Substitutions in an antibody Fv against the co-chaperonin GroES

The target is GroES from an uncultured virus, a member of the family that forms the lid of the GroEL protein-folding chamber. The sequence used here may be just one domain of the protein.

Target sequence: MRAVNNFIIIHETVEEKKTESGLLLTVDQTEEMRYGKGEVVEAGDKVSTVKKGDTIYFDKRQGHQVRLEGVLYGIIREPDVVVIL

The starting Fv, heavy and light variable domains: VH: DVQLQESGPSLVKPSQTLSLTCSVTGDSVTSNEWSWIRKFPGNRLEYMGFVDPNGETYYNPSLKSRISITRDTSKNQYYLDLNSVTTEDTATYYCANGRLYYWGQGTLVTVSA VL: DIVLTQSPATLSVTPGNSVSLSCRASQSIDTDIHWYQQKSHESPRLLIKYAEKLMSGIPSRFSGSGSGTDFTLSINSVETEDFGMYFCQQSYKLPYTFGGGTKLEIK

The predicted pose of the binder on its target:
């Protein structure tokens, strides 16, 4: 598959936060995380800032999920990328 | 710190169902894709399938609908069932995340009469 | 299914020398190839993703190259800890597939 224009297809990484005792934080404590972490799977032909395999932080408020050929992906636009790691 | 641990029987008779459990720590079974892979004698690896965050599955067509992957969110575990096994299903079975970045240690399952 | 052919099947090397491992795909898979190391009694360890991107914590003596159908894993100045099995894996199309492996052993 290929991404088009300024769209970026990602695999989102969901990170759980733990206390020092190892207990998982509830969704309420992490619900307001505005930024997600993900890996670029495809970058559209007008995307110039990232490429396949880059690990990024992105603005989750504009993202959508799609299932393509059985696999669940995130879809964002290039302006949603805030950090390249 | 995602950790995966396979468990289940090491010996299964032909025609029975091979059932394995993967216990996940450091992540939730609903937060990711979770995969099963097996390694045959002779070092051939086969991707078996996954379950995704929505509970949808993909199965390798090579397994001819013998495979089922399910999960239990309360136990933070996911499962492999492979029915109607033959000696050709003897392999080391691994659980892994969907990107195959984190693997369990593997469990050898022998199919023998 | 996309077939990945690894060569050679076994590669004997004296520590300190450099080696290259080959993986060839039966069709173009762009750069959707990943390299794993597996030592005896251990699980596979991802070394390189997307043909050339070195994973965090992997020594810089490992590198990858290639696009399309021909891919190479290179190990510069092999160390004794590098001996074991090496697999390539494609993520271009389901089902994901693996190469048959290359065994790297001490000469």
């Amino acid at each position: 598959m290929r991404a088009v224009n300024n769209f970026i297809i990602i695999h989102e990484t969901v990170e759980e936060k733990k206390t020092e005792s190892g207990l998982l934080l509830t969704v309420d404590q992490t619900e307001e995380m505005r930024y997600g972490k993900g890996e670029v799977v495809e970058a559209g032909d007008k995307v110039s800032t990232v490429k396949k395999g880059d690990t990024i932080y992105f603005d989750k408020r504009q993202g959508h999920q799609v299932r393509l050929e059985g696999v669940l992906y995130g879809i964002i636009r290039e302006p949603d990328v805030v950090v390249i790691l | 710190d995602v950790q995966l641990q396979e468990s289940g029987p090491s010996l299964v008779k032909p025609s029975q169902t091979l059932s394995l459990t993967c216990s996940v720590t450091g992540d939730s079974v609903t937060s990711n894709e979770w995969s099963w892979i097996r390694k045959f004698p002779g070092n051939r690896l086969e991707y078996m399938g996954f379950v995704d965050p929505n509970g949808e599955t993909y199965y390798n067509p090579s397994l001819k609908s013998r495979i089922s992957i399910t999960r239990d969110t309360s136990k933070n575990q996911y499962y492999l069932d492979l029915n109607s096994v033959t000696t050709e299903d003897t392999a080391t079975y691994y659980c892994a995340n969907g990107r195959l970045y984190y693997w369990g240690q593997g469990t050898l399952v022998t199919v023998s009469a | 299914d996309i077939v990945l052919t690894q060569s050679p099947a076994t590669l004997s090397v004296t520590p300190g020398n450099s080696v290259s491992l080959s993986c060839r795909a039966s069709q173009s898979i762009d750069t959707d190839i990943h390299w794993y190391q597996q030592k005896s009694h251990e699980s596979p360890r991802l070394l390189i993703k997307y043909a050339e991107k070195l994973m965090s914590g992997i020594p810089s003596r490992f590198s990858g190259s290639g696009s399309g159908t021909d891919f190479t894993l290179s190990i510069n100045s092999v160390e004794t800890e590098d001996f074991g099995m090496y697999f390539c894996q494609q993520s271009y199309k389901l089902p994901y597939t693996f190469g048959g492996g290359t065994k790297l052993e001490i000469k």

The site is a patch of strands and loops. In the starting model, the heavy chain lies against target His11, Val14, Glu39, Arg67 and Val71, while the light chain meets Glu39, the stretch from Lys52 to Asp54, and Val71. Binder residues carry the prefix H: or L:, and unprefixed residues belong to the target. Numbering runs sequentially along each chain, without an antibody numbering scheme. All structures and outcomes here are computed predictions, and none comes from an assay.

Mutant 1. H:p.Tyr101Asn + L:p.Tyr50Arg replaces two aromatic residues. H:Tyr101 in CDR-H3 hydrogen-bonds to Glu39 and rests against it, and L:Tyr50 in CDR-L2 lies over Lys52 and Gly53. The predicted change in binding is a large decrease from the starting design, which stays in place. The model finds no reliable pose, so there are no new contacts to read. Losing ring surface and putting an arginine beside Lys52 are both plausible costs, but this pair cannot separate them.

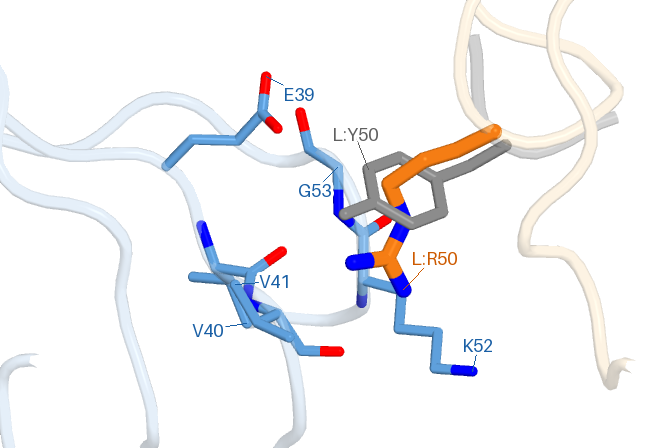
L:p.Tyr50Arg near target Glu39, Lys52 and Gly53, with the old side chain in gray, the new one in orange and target residues in blue. In every panel, a dashed line is a polar contact in that particular model; a bond that most other predictions lack is treated as absent in the text.

Mutant 2. In H:p.Phe50Tyr + L:p.Thr31His, the CDR-H2 phenylalanine sits against Val71, while the CDR-L1 threonine only grazes Lys52. This mutant is predicted to leave the Fv far less able to bind, and it is dropped. Its placement on the target is uncertain. An added hydroxyl may suit the nonpolar valine contact poorly, or the larger histidine may crowd Lys52. Either could be responsible.

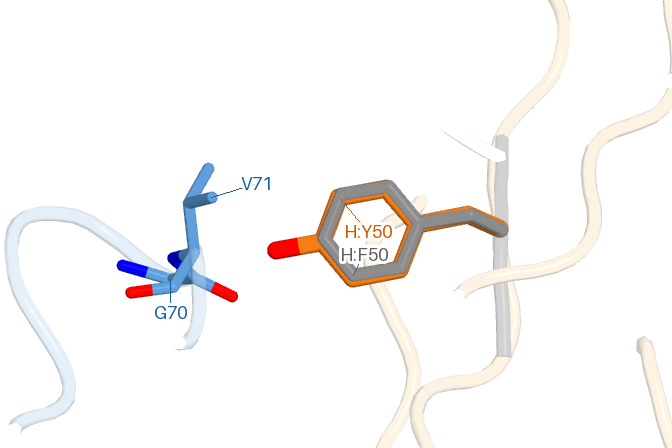
H:p.Phe50Tyr beside target Gly70 and Val71.

Mutant 3. H:p.Arg99Thr changes a CDR-H3 residue that leans on His11 and forms a salt bridge with Glu39. Going by the prediction, this mutant may well bind far less tightly than the starting design, so the arginine stays. No convincing complex emerges. The likely reason is that a short, neutral side chain supplies neither the reach nor the charge that arginine brings to Glu39.

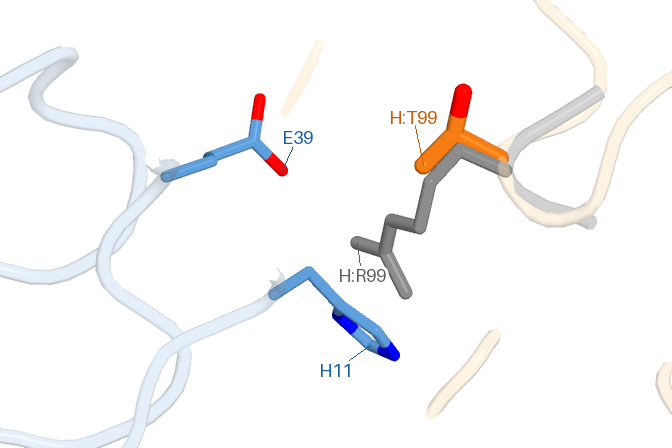
H:p.Arg99Thr with target His11 and Glu39.

Mutant 4. L:p.Tyr92Lys alters a CDR-L3 tyrosine that has no consistent contact with the target. Predicted binding increases, and this becomes the best design so far. The lysine just brushes Met1 and Glu42, which hardly explains the gain. One possibility is electrostatic: L:Asp30 and L:Asp32 both sit near the acidic Glu42, and a positive charge nearby could ease that repulsion without forming a stable salt bridge.

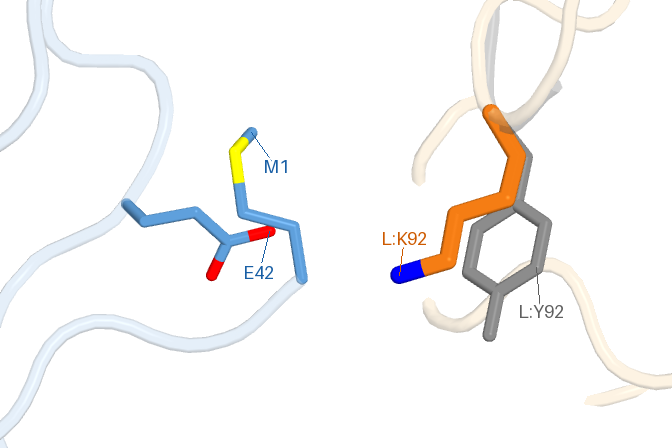
L:p.Tyr92Lys near target Met1 and Glu42.

Mutant 5. H:p.Asp52Leu replaces the CDR-H2 aspartate that forms a salt bridge with Arg67. The Fv is expected to be far less able to bind than the best design so far, and the substitution is discarded. The model cannot settle on a pose. Leucine branches much as aspartate does but has no charge, so it probably leaves the guanidinium group of Arg67 facing hydrocarbon where it had a carboxylate.

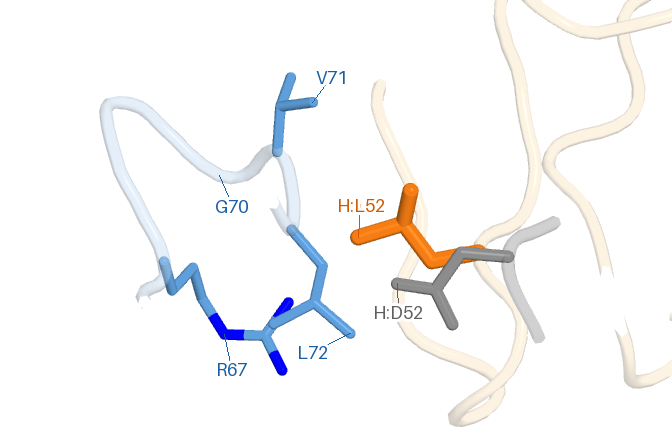
H:p.Asp52Leu with target Arg67, Val71 and Leu72.

Mutant 6. H:p.Ser31Asn is in CDR-H1, where the serine now touches Val14 and hydrogen-bonds to its backbone. This mutant is predicted to bind about as tightly as the best design so far and is not carried forward. Asparagine keeps the contact with Val14 but loses the hydrogen bond. That suggests the bond contributes little, and that either small polar residue can serve here.

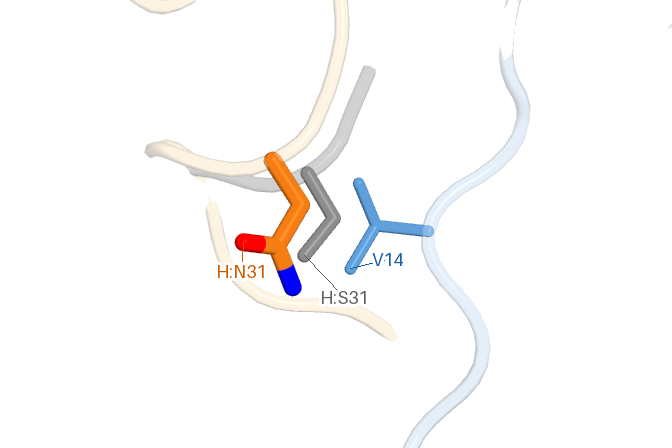
H:p.Ser31Asn against target Val14.

Mutant 7. L:p.Lys49Thr + L:p.Tyr50Ser shortens two neighbors. L:Lys49, a framework residue, forms a salt bridge with Glu39 and a hydrogen bond to the Gly53 backbone, while L:Tyr50 covers Lys52 and Gly53. The computed result is a large drop in binding, so both original residues stay. No trustworthy pose remains. Small hydroxyl side chains presumably can neither reach Glu39 nor cover the exposed backbone at the glycine, though each substitution's share is unknown.

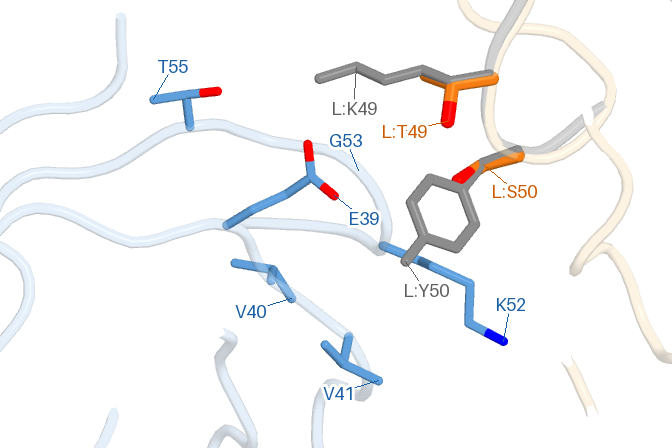
L:p.Lys49Thr + L:p.Tyr50Ser with target Glu39, Lys52 and Gly53.

Mutant 8. H:p.Asn54Arg + H:p.Tyr101Ser combines a change in CDR-H2, where the asparagine only skims Arg67 and Leu72, with a change to the tyrosine that hydrogen-bonds to Glu39 and lies against it. The pair is predicted to leave the Fv better able to bind, and both substitutions go into the new best design. H:Arg54 hydrogen-bonds to Gln65 and rests on Leu72, whereas H:Ser101 makes no lasting contact. Elsewhere, H:Glu33 gains a hydrogen bond to His11, and L:Asp30 is no longer close to Glu42. Arginine's long stem and polar tip look well matched to a leucine and a glutamine, but the serine may also help by letting the interface shift, so the credit belongs to the pair. Evidently H:Tyr101 is dispensable in this combination.

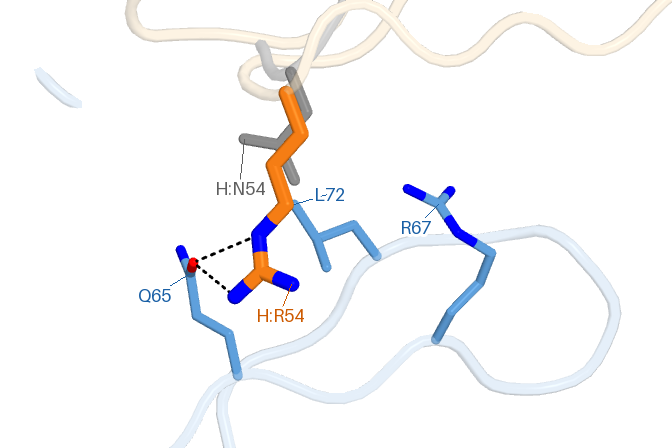
H:p.Asn54Arg with target Gln65, Arg67 and Leu72.

Mutant 9. H:p.Asp27Met changes a CDR-H1 aspartate that now has only a glancing contact with Val14, and that lay near Glu16 in the starting model. By the prediction, this mutant may well bind more tightly, and it becomes the best design so far. The methionine lies against Glu15, H:Gly26 gains a backbone-to-backbone hydrogen bond with Glu16, and H:Asn32 comes to rest on Val14. Removing a negative charge beside two glutamates probably lets the loops draw together, with methionine covering the aliphatic part of Glu15.

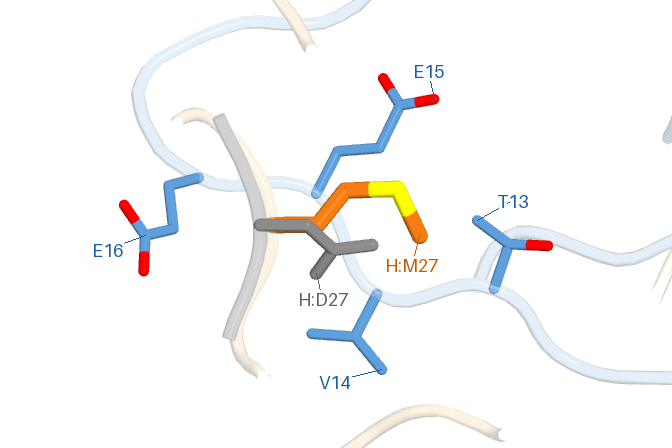
H:p.Asp27Met beside target Val14, Glu15 and Glu16.

Mutant 10. L:p.Asp32Phe replaces a CDR-L1 residue with mixed surroundings: it forms a salt bridge with Lys52 but also sits near the like charge of Glu42. Predicted binding falls sharply, and the aspartate is kept. The model gives no dependable pose. The salt bridge seems to be worth more than the repulsion costs, and a bulky nonpolar residue may also fit badly between two charged side chains.

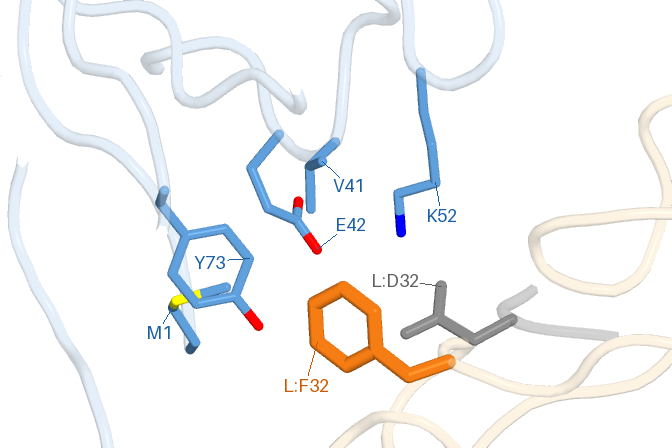
L:p.Asp32Phe with target Glu42 and Lys52.

Mutant 11. L:p.Tyr50Thr changes only the CDR-L2 tyrosine, which in the best design so far hydrogen-bonds to Glu39 and lies across Glu39, Lys52 and Gly53. The modelled Fv is far less able to bind, and the mutant is set aside. It cannot be placed on the target with confidence. Threonine retains a hydroxyl, but probably too close to the backbone to reach Glu39, and it has no flat face to lay over Gly53.

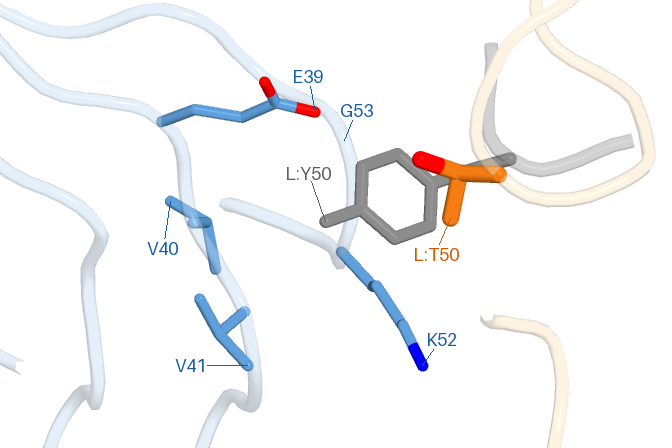
L:p.Tyr50Thr with target Glu39, Lys52 and Gly53.

Mutant 12. L:p.Tyr50Arg puts a long, charged side chain in place of that same ring over Glu39, Lys52 and Gly53. On its own, this substitution is predicted to bind far less tightly than the best design so far, so tyrosine stays. Again the pose is unresolved. Length and a charge complementary to Glu39 are apparently no replacement for the ring, and Lys52 may repel the arginine. This substitution could thus account for the result of mutant 1, although the background differs.

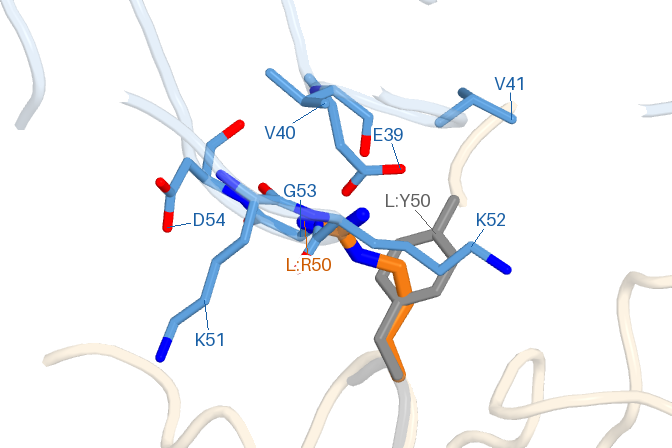
L:p.Tyr50Arg among target Glu39, Lys52, Gly53 and Asp54.

Mutant 13. H:p.Tyr102Phe removes the hydroxyl from a CDR-H3 tyrosine that hydrogen-bonds to Glu15. The prediction shows essentially no change in binding, and the best design so far keeps its tyrosine. Phenylalanine makes only faint contact with Glu15. The lost bond seems to matter little, perhaps because water can satisfy the glutamate about as well.

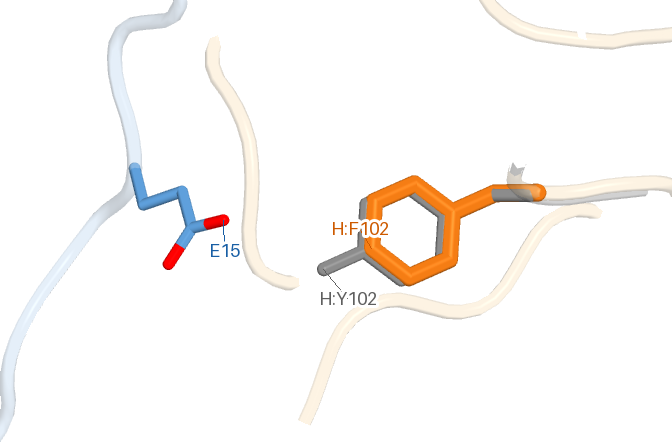
H:p.Tyr102Phe next to target Glu15.

Mutant 14. H:p.Arg54Asn + H:p.Arg99Asn replaces both arginines. H:Arg54 hydrogen-bonds to Gln65 and touches Leu72, while H:Arg99 lies against His11 and Glu39 and forms a salt bridge with the latter. The Fv is expected to be less able to bind, and the pair is not kept. H:Asn54 only skims Arg67 and Leu72, and H:Asn99 scarcely reaches His11 and Glu39. H:Glu33 also stops resting on His11, and L:Lys49 loses its hold on Gly53. Shorter side chains appear to loosen the interface beyond their own positions, though the cost cannot be divided between them. The contacts do not explain why this decline is milder than with threonine at H:99 in mutant 3.

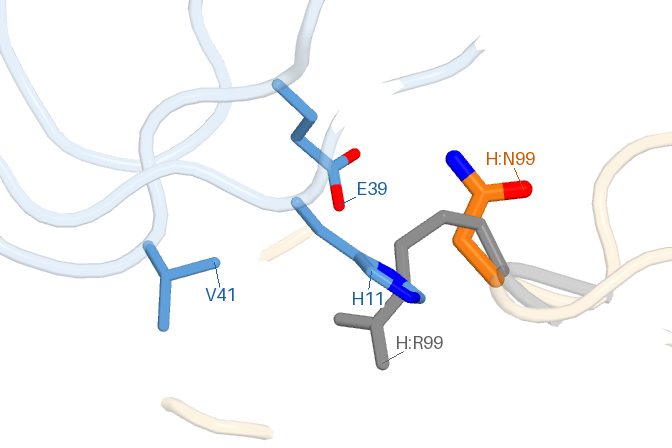
H:p.Arg99Asn with target His11, Glu39 and Val41.

Mutant 15. L:p.Asp32Ile + L:p.Tyr50Thr changes two residues that meet Lys52. The aspartate forms a salt bridge with it while sitting near Glu42, and the tyrosine covers it along with Gly53 and Glu39, to which it also hydrogen-bonds. This mutant is predicted to bind far less tightly than the best design so far and is dropped. No credible pose is found. L:p.Tyr50Thr already gives a large predicted loss alone, so little can be concluded about isoleucine, although like phenylalanine it cannot pair with Lys52.

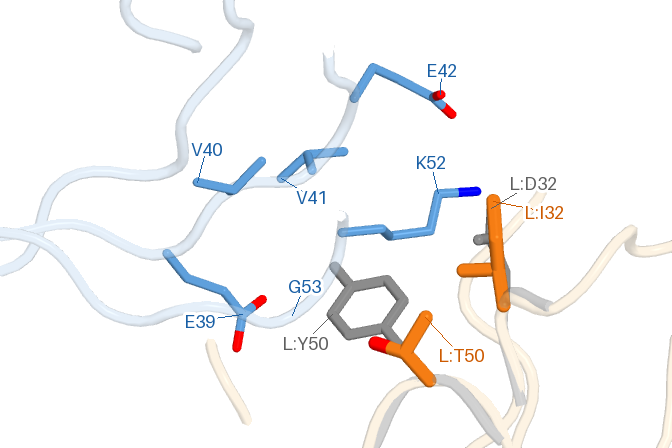
L:p.Asp32Ile + L:p.Tyr50Thr with target Glu39, Glu42, Lys52 and Gly53.

The best design overall is mutant 9, which carries H:p.Asp27Met + H:p.Asn54Arg + H:p.Tyr101Ser + L:p.Tyr92Lys. It is predicted to bind far better than the starting Fv, and its interface is modelled with confidence.

Final sequences: VH: DVQLQESGPSLVKPSQTLSLTCSVTGMSVTSNEWSWIRKFPGNRLEYMGFVDPRGETYYNPSLKSRISITRDTSKNQYYLDLNSVTTEDTATYYCANGRLSYWGQGTLVTVSA VL: DIVLTQSPATLSVTPGNSVSLSCRASQSIDTDIHWYQQKSHESPRLLIKYAEKLMSGIPSRFSGSGSGTDFTLSINSVETEDFGMYFCQQSKKLPYTFGGGTKLEIK

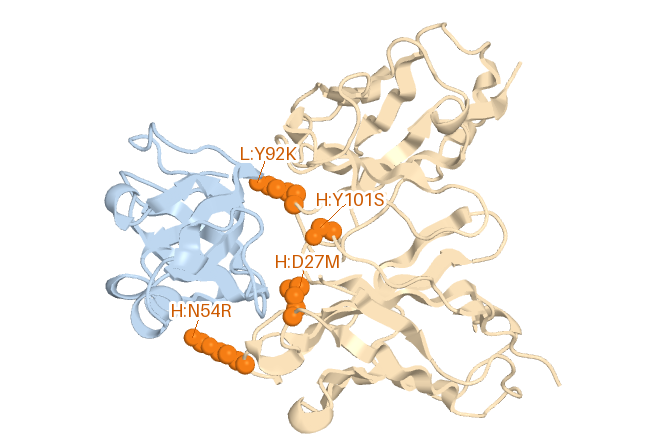
The whole final complex, with the target in pale blue, the binder in pale orange and the side chains that differ from the start as orange spheres.

What does this target want from a binder? The predictions favor a core of matched charges around an aromatic ring: arginine at H:99 for Glu39 and His11, aspartate at H:52 for Arg67, aspartate at L:32 for Lys52, and tyrosine at L:50 across Glu39, Lys52 and Gly53. Lysine at L:49, facing Glu39, and phenylalanine at H:50, on Val71, also look worth keeping, though each is only changed as part of a pair.

Around that core, the predictions favor methionine over aspartate at H:27 beside Glu15 and Glu16, lysine at L:92 near Glu42, and arginine at H:54 reaching Gln65 and Leu72, together with serine at H:101. H:31 tolerates asparagine, and H:102 tolerates phenylalanine. They argue against shortening H:Arg99, trading the L:Tyr50 ring for a small or charged side chain, and replacing a salt-bridging aspartate with a hydrophobic residue, even when that aspartate also sits near a like charge.